Side-chain replacements in an antibody Fv designed against a Campylobacter DUF4102 domain-containing protein

Target, a DUF4102 domain-containing protein from Campylobacter (possibly one domain of it): MLTQKDIVNISPKDKKFLISDSDNLFVLVYPSGKKSFVFDCKDPKTRKLKRITLGQFPQISIKEARDKKMR

Starting Fv, numbered sequentially along VH and along VL: VH: EVKLEESGGGLVQPGGSMKLSCAASGFTLSSYAMNWVRQSPEKGLEWVAEIDYDDGKIAIYYAESVKERFTILRDDSKSSVYLQMNSLRAEDTGIYYCSRGHEGSHPGPLGLLLVWGAGTTVTVSS VL: DIQMTQSPTSLSASVGETVTITCRTSENITVVLTWYQQKQGKSPQVLVYNAKNLMDGVPSRFSGSGSGTQYSLKINSLQPEDFGTYYCQHIKSLPFTFGGGTKLEIK

In silico complex, binder last:
Amino acid sequence: MLTQKDIVNISPKDKKFLISDSDNLFVLVYPSGKKSFVFDCKDPKTRKLKRITLGQFPQISIKEARDKKMR
Amino acid sequence: EVKLEESGGGLVQPGGSMKLSCAASGFTLSSYAMNWVRQSPEKGLEWVAEIDYDDGKIAIYYAESVKERFTILRDDSKSSVYLQMNSLRAEDTGIYYCSRGHEGSHPGPLGLLLVWGAGTTVTVSS
Amino acid sequence: DIQMTQSPTSLSASVGETVTITCRTSENITVVLTWYQQKQGKSPQVLVYNAKNLMDGVPSRFSGSGSGTQYSLKINSLQPEDFGTYYCQHIKSLPFTFGGGTKLEIK
Repeated sequence: MLTQKDIVNISPKDKKFLISDSDNLFVLVYPSGKKSFVFDCKDPKTRKLKRITLGQFPQISIKEARDKKMR
Repeated sequence: EVKLEESGGGLVQPGGSMKLSCAASGFTLSSYAMNWVRQSPEKGLEWVAEIDYDDGKIAIYYAESVKERFTILRDDSKSSVYLQMNSLRAEDTGIYYCSRGHEGSHPGPLGLLLVWGAGTTVTVSS
Repeated sequence: DIQMTQSPTSLSASVGETVTITCRTSENITVVLTWYQQKQGKSPQVLVYNAKNLMDGVPSRFSGSGSGTQYSLKINSLQPEDFGTYYCQHIKSLPFTFGGGTKLEIK
């Protein structure tokens, strides 16, 4: 599982990429240096697999992202 | 019903050109990243290109093996994606699939290809 | 680019047997791995996303596991409909790369 320090220390690359925190929760890192918390889940109505954005680091913390994932 | 239908494949000589088409139906094309993936007996499945919207702007990515020879295009008004292939080589031979990726400016699972067409065959041979 | 090394290249097994297909990656892909099944003459279909999550409609005899640089797809109690070719793919970053495939033949 990631710490806040781990996320601060992620350097951006030329193309966006994912770093896993926990089951289906990732940090999506953009070339600009933007870091978003994303969560893969199935829509309860359609059952389609979706990725939802929970918020951006550092505006929300990894702890807050994990709390939102449980909702 | 979500569907993808590729066309435009055939026989072509090395150094030649060919344009593949992918007709999409049952969804709004502009909401999704669209991909070309090819398959050959020698290399198996190989991702070729993606066209996406990132922060409201067109973003295009190519596999290194096709970069500067292939051009991916989309025409959202015709619900179609294209692959212009130039300077074709024998190693470009294979079945070319169009596949729907993640939602464009609203991320879905990156690289997860849930919807595939049946493919169109490209043969590069003298 | 992240290299995906899939083994075995081919496999023959009897109905009712259990088989395991492995995928080794050249770098840590942090469980961002997809398993595909391709039946003869058809396009690939996703079986497993993010290493261990089954797509709806995939029988529970399929299971995915692994982390870091080593991943596995296990098929318990093989059925005749499981014949085909299986591919792993990472989706951590571009370019997305696939394993070389495992052809599963059922005796």

Every structure and binding outcome described here is computed, and none has been measured.

(1) VL T30W+N50Q is predicted to be very harmful relative to the starting design, which remains the baseline. Originally, VL Thr30 in CDR-L1 rests on target Ser20, while VL Asn50 in CDR-L2 hydrogen-bonds to target Asn24 and Asp40 and lies against Phe26. The variant cannot be placed reliably on the target, and either enlarged side chain could be responsible.

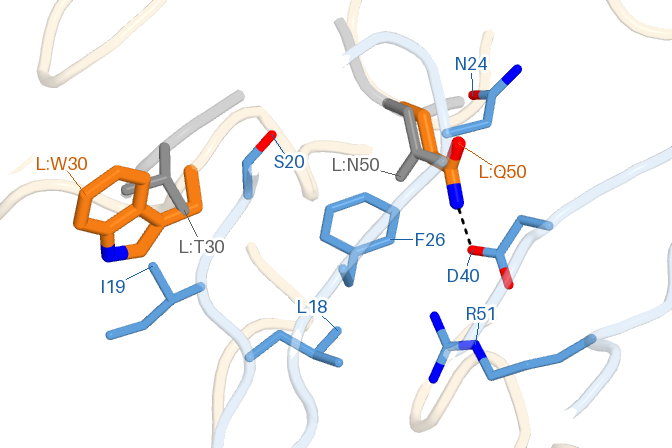
VL T30W+N50Q, with old side chains in gray, new ones in orange, and target residues including Ser20, Asn24, Phe26 and Asp40 in blue. These views use one predicted model apiece and draw its polar contacts as dashes; the text counts only contacts that most of the models share.

(2) VL T30E comes out ahead in the prediction and becomes the baseline. Where threonine touches target Ser20, glutamate lies along both Ile19 and Ser20 and hydrogen-bonds to the Ser20 backbone. Greater reach combined with a hydrogen-bond acceptor probably suits this target strand.

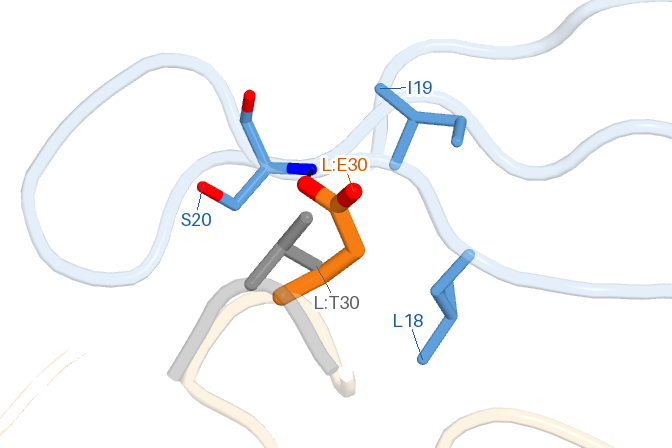
VL T30E beside target Leu18, Ile19 and Ser20.

(3) VH H102F with VL V31Y+M55D falls far behind in the prediction. In CDR-H3, VH Phe102 keeps the histidine's contacts with target Leu49, Lys50 and Arg51 and also meets Asp40, to which its ring cannot hydrogen-bond. VL positions 31 and 55 only graze the target before and after. A nonpolar ring against a carboxylate may be costly, but the contacts do not clearly explain so large a drop.

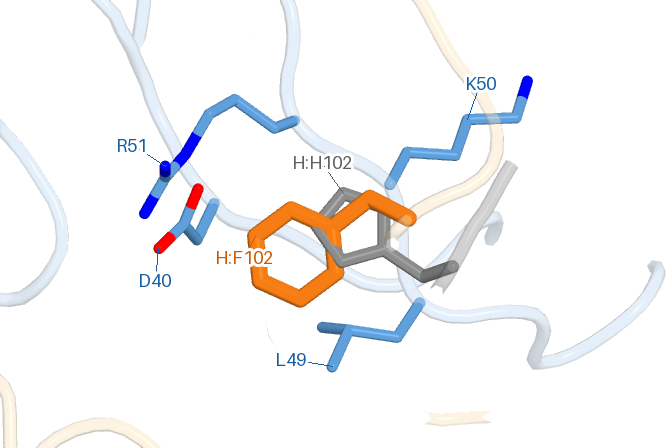
VH H102F among target Asp40, Leu49, Lys50 and Arg51.

(4) VH P109Q with VL L94Y is predicted to be helpful, and both are carried forward. VH Gln109 in CDR-H3 retains the proline's contact with target Arg51, reaches Leu28 and hydrogen-bonds to Thr53. In CDR-L3, VL Tyr94 lies against target Lys15 and Lys16, whereas leucine only brushes Lys15. VH Leu110 also gains contact with target Phe17 and a backbone hydrogen bond to Arg51. Either replacement, or both, may supply the benefit.

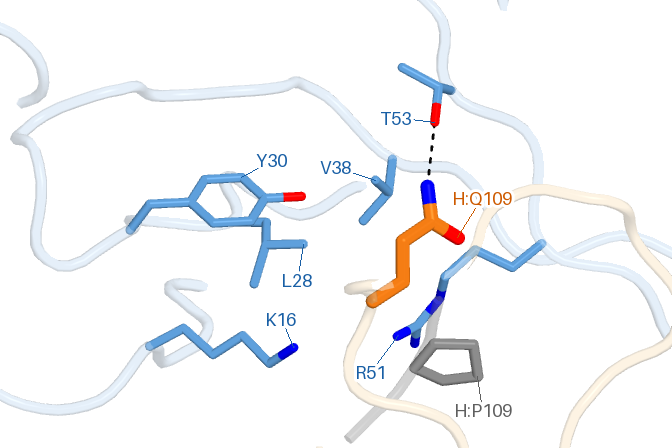
VH P109Q near target Leu28, Arg51 and Thr53, with the old binder laid onto the new pose.

(5) VH E103S with VL E30L is predicted to be strongly harmful. In the baseline, VH Glu103 in CDR-H3 rests against target Lys48 and Lys50 and pairs its backbone with those of Leu49 and Arg51, while VL Glu30 bonds to the target Ser20 backbone. With both carboxylates removed, no dependable binding arrangement emerges, perhaps partly because attraction to this lysine-rich surface is reduced.

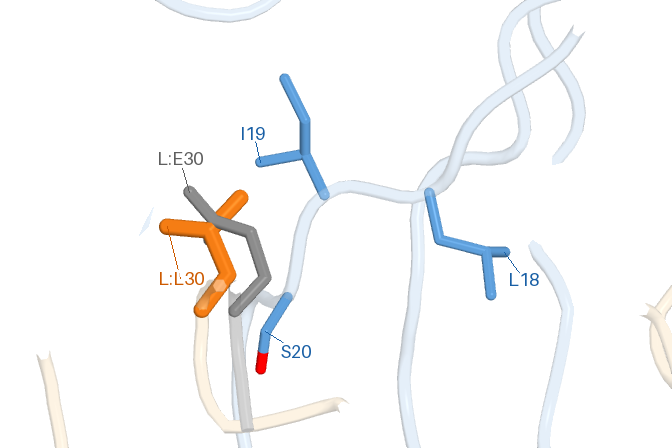
VL E30L alongside target Leu18, Ile19 and Ser20.

(6) VH D54K with VL V31T+N50R comes out far behind in the prediction. The replacements remove the salt bridge from VH Asp54 in CDR-H2 to target Lys16 and the VL Asn50 amide that bonds to target Asn24 and Asp40; VL Val31 is peripheral. The variant's placement is uncertain. Added positive charge facing a basic target, or crowding by the arginine, could explain the result.

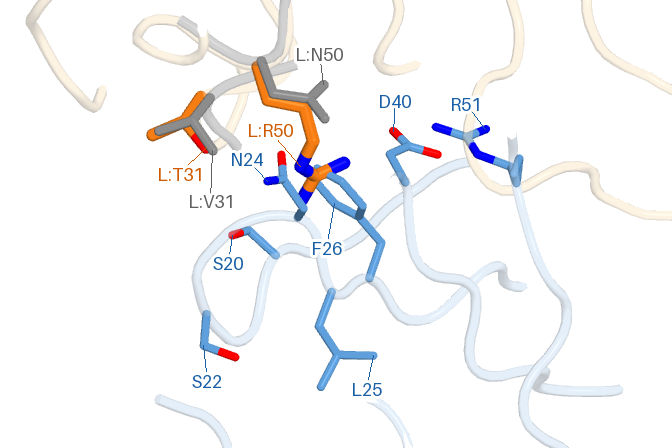
VL V31T+N50R near target Ser20, Asn24, Phe26 and Asp40, with the variant laid onto the earlier design's pose.

(7) VH H102Q+S105D with VL S93E comes out ahead in the prediction, and all three enter the baseline. VH Gln102 keeps the histidine's hydrogen bond to target Asp40 and contact with Leu49, but leaves Lys50 and Arg51. Where serine has no steady partner, VH Asp105 pairs backbones with target Arg51, touches Ile52 and bonds to the Thr53 backbone; neighbouring VH His106 also gains a bond to target Thr53. VL Glu93 trades contact with target Phe17 for a salt bridge to Lys13. The added backbone pairing and negative charge plausibly help, though their shares cannot be separated.

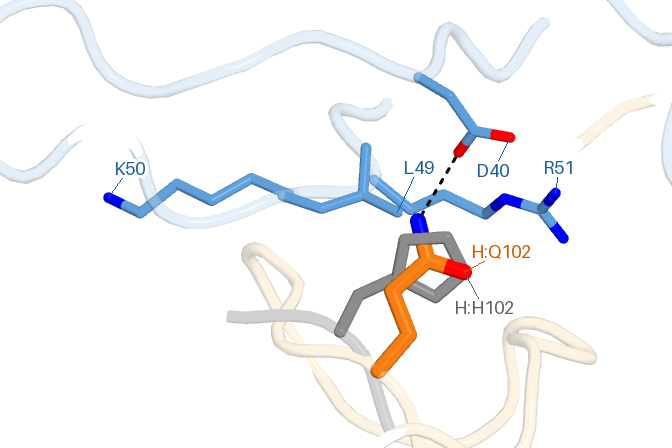
VH H102Q facing target Asp40, Leu49, Lys50 and Arg51.

(8) VH D55E is predicted to be harmless, but brings no gain and is not kept. This CDR-H2 residue exchanges its salt bridge to target Lys34 for packing against Tyr30 and Lys34 and a hydrogen bond to Ser32, while VH Gly108 loses its backbone bond to target Lys16. Gains and losses appear to cancel.

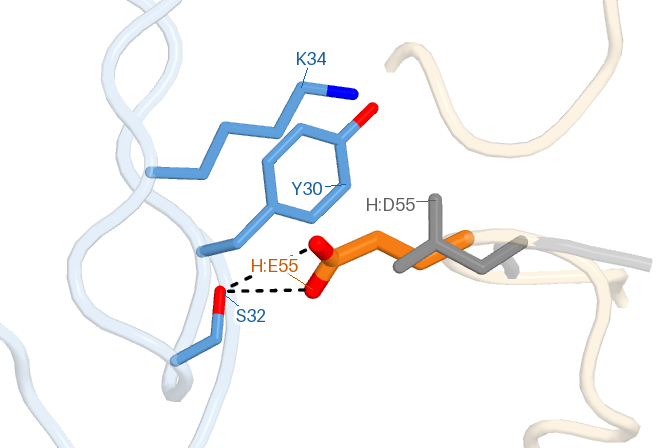
VH D55E beside target Tyr30, Ser32 and Lys34.

(9) VL E30I is predicted to be harmful. Isoleucine covers target Leu18 as well as Ile19 and Ser20, but cannot make the glutamate's hydrogen bond to the Ser20 backbone. This single replacement suggests that the bond, the negative charge or both are worth more here than extra hydrophobic contact.

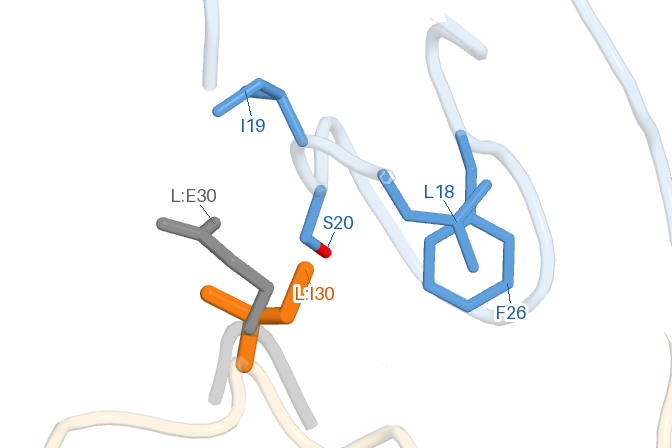
VL E30I against target Leu18, Ile19, Ser20 and Phe26.

(10) VH Q109K with VL E30F+E93G comes out behind in the prediction. VH Lys109 keeps the backbone bond to target Arg51 and touches Ile52, but gives up the Leu28 contact and the Thr53 hydrogen bond. VL Phe30 still covers target Ile19 and Ser20, now bonding through its own backbone, and VL Gly93 forfeits the bridge to target Lys13. VH His106 and Gly108 also lose bonds, so the cost may be spread across several polar interactions.

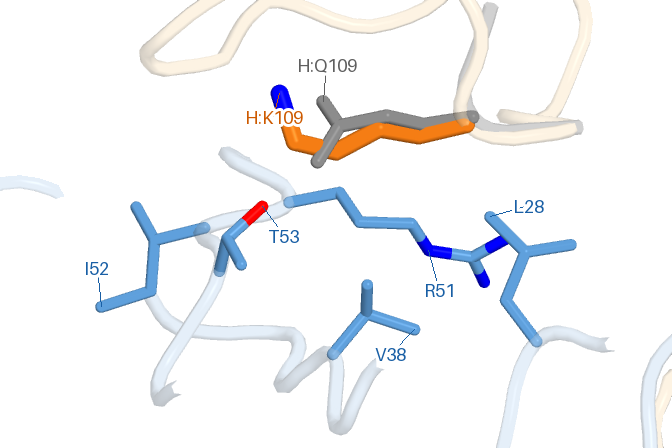
VH Q109K near target Leu28, Arg51, Ile52 and Thr53.

(11) VH D55Q with VL K92Y+E93D is predicted to be harmful. In CDR-L3, VL Tyr92 replaces a like-charge approach to target Lys13 with a hydrogen bond, preserves backbone pairing with Leu18 and adds packing against Phe17 and Leu18. However, the shorter VL Asp93 no longer bridges to target Lys13, neutral VH Gln55 hardly meets target Lys34, and VH Asp52 loses its bridge to target Lys16. These losses probably outweigh any benefit from the tyrosine.

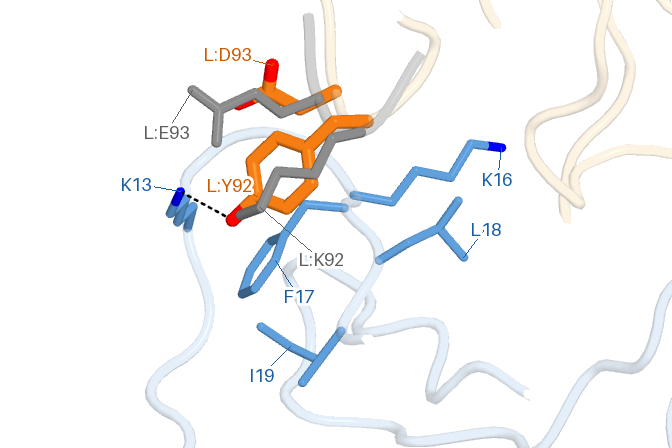
VL K92Y+E93D beside target Lys13, Phe17 and Leu18.

(12) VH Q102T comes out about level in the prediction, leaving the baseline unchanged. Threonine stays against target Leu49 and adds Lys50, but lacks the glutamine's hydrogen bond to Asp40. That bond therefore seems dispensable, at least with a small polar side chain here.

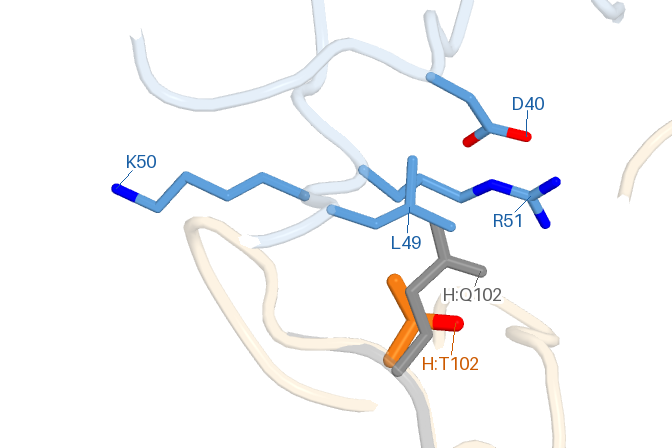
VH Q102T among target Asp40, Leu49, Lys50 and Arg51.

(13) VH G108R with VL K92W+E93D trails far behind in the prediction. VH Gly108 in CDR-H3 bonds through its backbone to target Lys16 and Tyr30; arginine loses both bonds and lies against the like-charged Lys16. VL Trp92 covers target Phe17 and Leu18, but VL Asp93 loses the bridge to target Lys13. The bridges from VH Asp52 and Asp55 to target Lys16 and Lys34 also disappear. A bulky cation may disturb this whole patch, although its effect is not isolated.

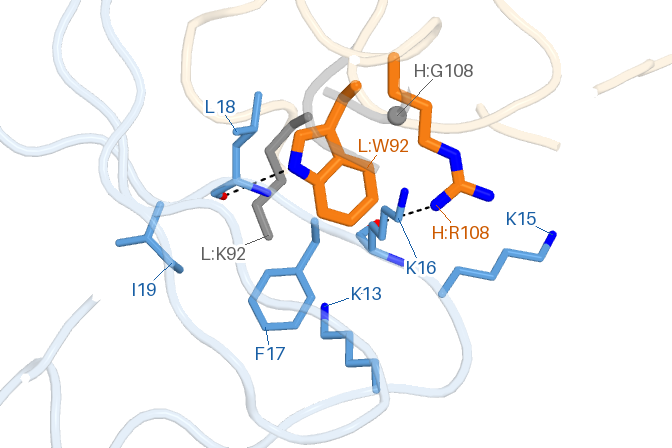
VH G108R and VL K92W near target Lys13, Lys16, Phe17 and Leu18.

(14) VH E103N+L110K with VL N50H is predicted to be very harmful. VH Leu110 sits among target Lys16, Phe17, Leu18 and Leu28, a largely hydrophobic patch, whereas lysine finds no steady contact. VH Asn103 bonds to target Lys48 but loses the Lys50 salt bridge and Arg51 backbone pairing. VL His50 retains target Asp40 and Phe26 but not Asn24. The Fv shifts and its CDR-H2 salt bridges break, so the penalty cannot be assigned to one site.

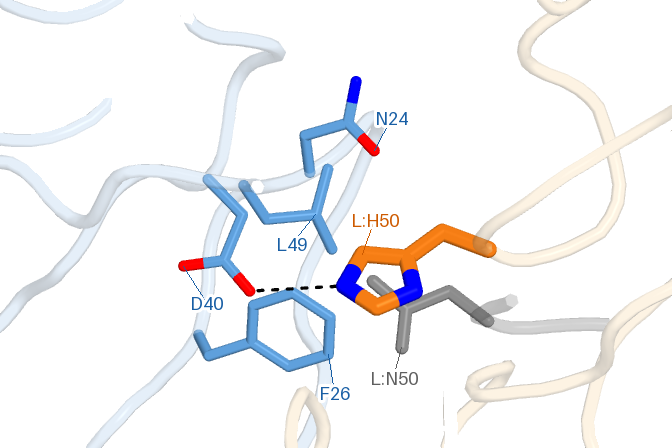
VL N50H facing target Asn24, Phe26, Asp40 and Leu49.

(15) VH L110F with VL E93K comes out far behind in the prediction. VH Phe110 touches the same target residues as leucine and keeps the backbone bond to target Arg51. VL Lys93 turns the salt bridge with target Lys13 into a meeting of positive charges. Repulsion is the more visible explanation, but the larger ring may contribute, as nearby VH Gly108 loses its bond to target Tyr30.

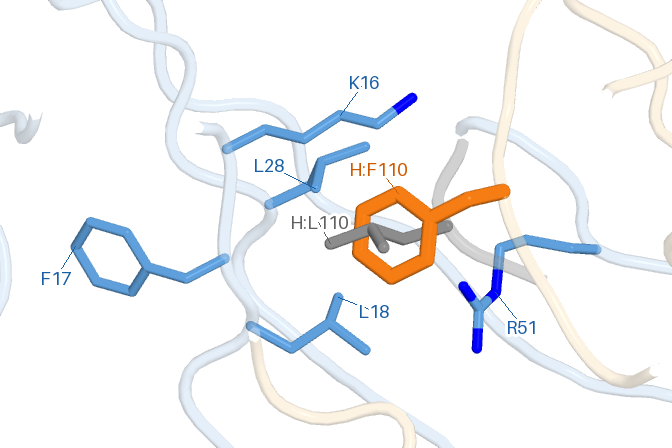
VH L110F among target Lys16, Phe17, Leu18, Leu28 and Arg51.

(16) VL D56N is predicted to be harmless and, offering no advantage, is not adopted. The CDR-L2 aspartate forms salt bridges with target Lys42 and Arg47; asparagine instead hydrogen-bonds to Lys42 and the Arg47 backbone. A neutral polar group apparently serves about as well as a charge here.

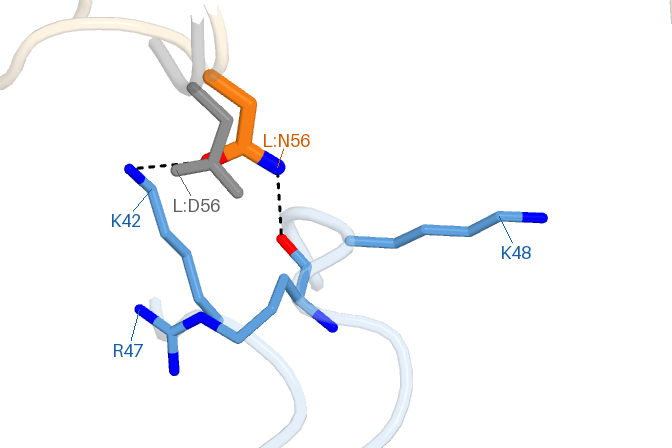
VL D56N beside target Lys42, Arg47 and Lys48.

(17) VH D54Y+L110V with VL L54V comes out behind in the prediction. VH Tyr54 trades the salt bridge to target Lys16 for contact with Tyr30, and VH Asp55 loses its bridge to target Lys34. The shorter VH Val110 no longer reaches target Phe17 or Leu28. VL Val54 preserves the backbone bond to target Lys42, making the VH replacements the likelier causes.

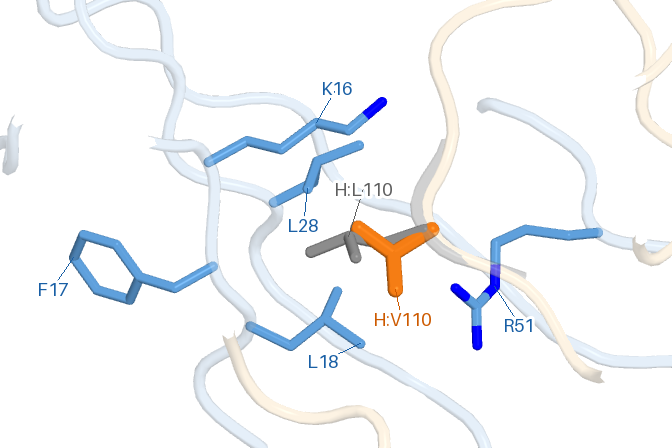
VH L110V near target Lys16, Phe17, Leu18 and Leu28.

(18) VH H106Y+Q109N with VL E30W is predicted to be harmful. VH Tyr106 loses the histidine's bond to target Thr53 and only skims the surface. VH Asn109 keeps its bonds to target Arg51 and Thr53 but falls short of Leu28. VL Trp30 covers target Ile19 and Ser20, bonding through its own backbone instead of a carboxylate. Each change could contribute.

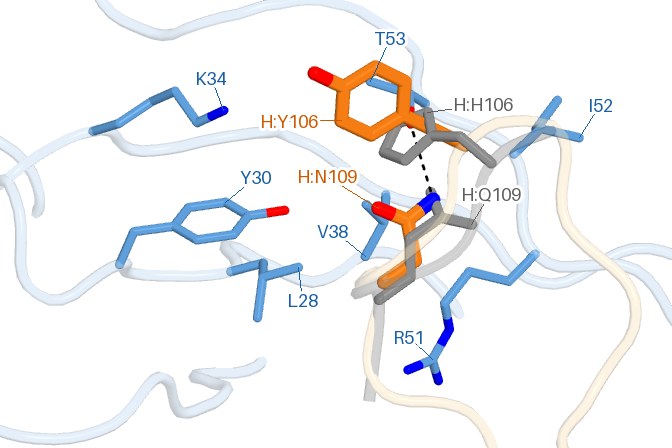
VH H106Y+Q109N near target Leu28, Tyr30, Arg51 and Thr53.

The best design overall is variant 7, which carries VH H102Q+S105D+P109Q and VL T30E+S93E+L94Y and comes out far ahead of the start in the prediction, with a confidently modelled interface.

Final sequence: VH: EVKLEESGGGLVQPGGSMKLSCAASGFTLSSYAMNWVRQSPEKGLEWVAEIDYDDGKIAIYYAESVKERFTILRDDSKSSVYLQMNSLRAEDTGIYYCSRGQEGDHPGQLGLLLVWGAGTTVTVSS VL: DIQMTQSPTSLSASVGETVTITCRTSENIEVVLTWYQQKQGKSPQVLVYNAKNLMDGVPSRFSGSGSGTQYSLKINSLQPEDFGTYYCQHIKEYPFTFGGGTKLEIK

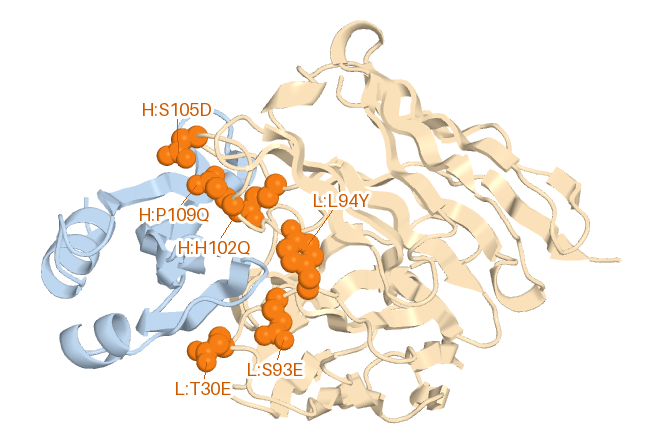
The whole final complex, with the target in pale blue, the binder in pale orange and side chains that differ from the start as orange spheres.

The predictions favor a CDR-H3 that pairs with the target backbone at Arg51 through VH Glu103 and Asp105. They also favor polar side chains at VH 106 and 109 that bond to target Thr53, glycine at VH 108, and leucine at VH 110 against target Phe17, Leu18 and Leu28. Around this loop they favor acids: VH Asp52 and Asp54 facing target Lys16, either acid at VH 55 near target Lys34, VL Glu93 reaching target Lys13, and VL Glu30 bonding to the target Ser20 backbone. VL Asn50 supplies a compact amide between target Asn24 and Asp40, and VL Tyr94 lies against target Lys15 and Lys16. Only the benefit of VL Glu30 is isolated by single replacements; most other preferences are inferred from contacts and combined changes.

Glutamate at VH 55, threonine at VH 102 and asparagine at VL 56 are each predicted to be harmless, so not every salt bridge or hydrogen bond is essential. The predictions argue against adding positive charge near the target's lysines, placing hydrophobic residues at VL 30, shortening VL Glu93, or replacing VL Asn50, VH Glu103 or VH Leu110.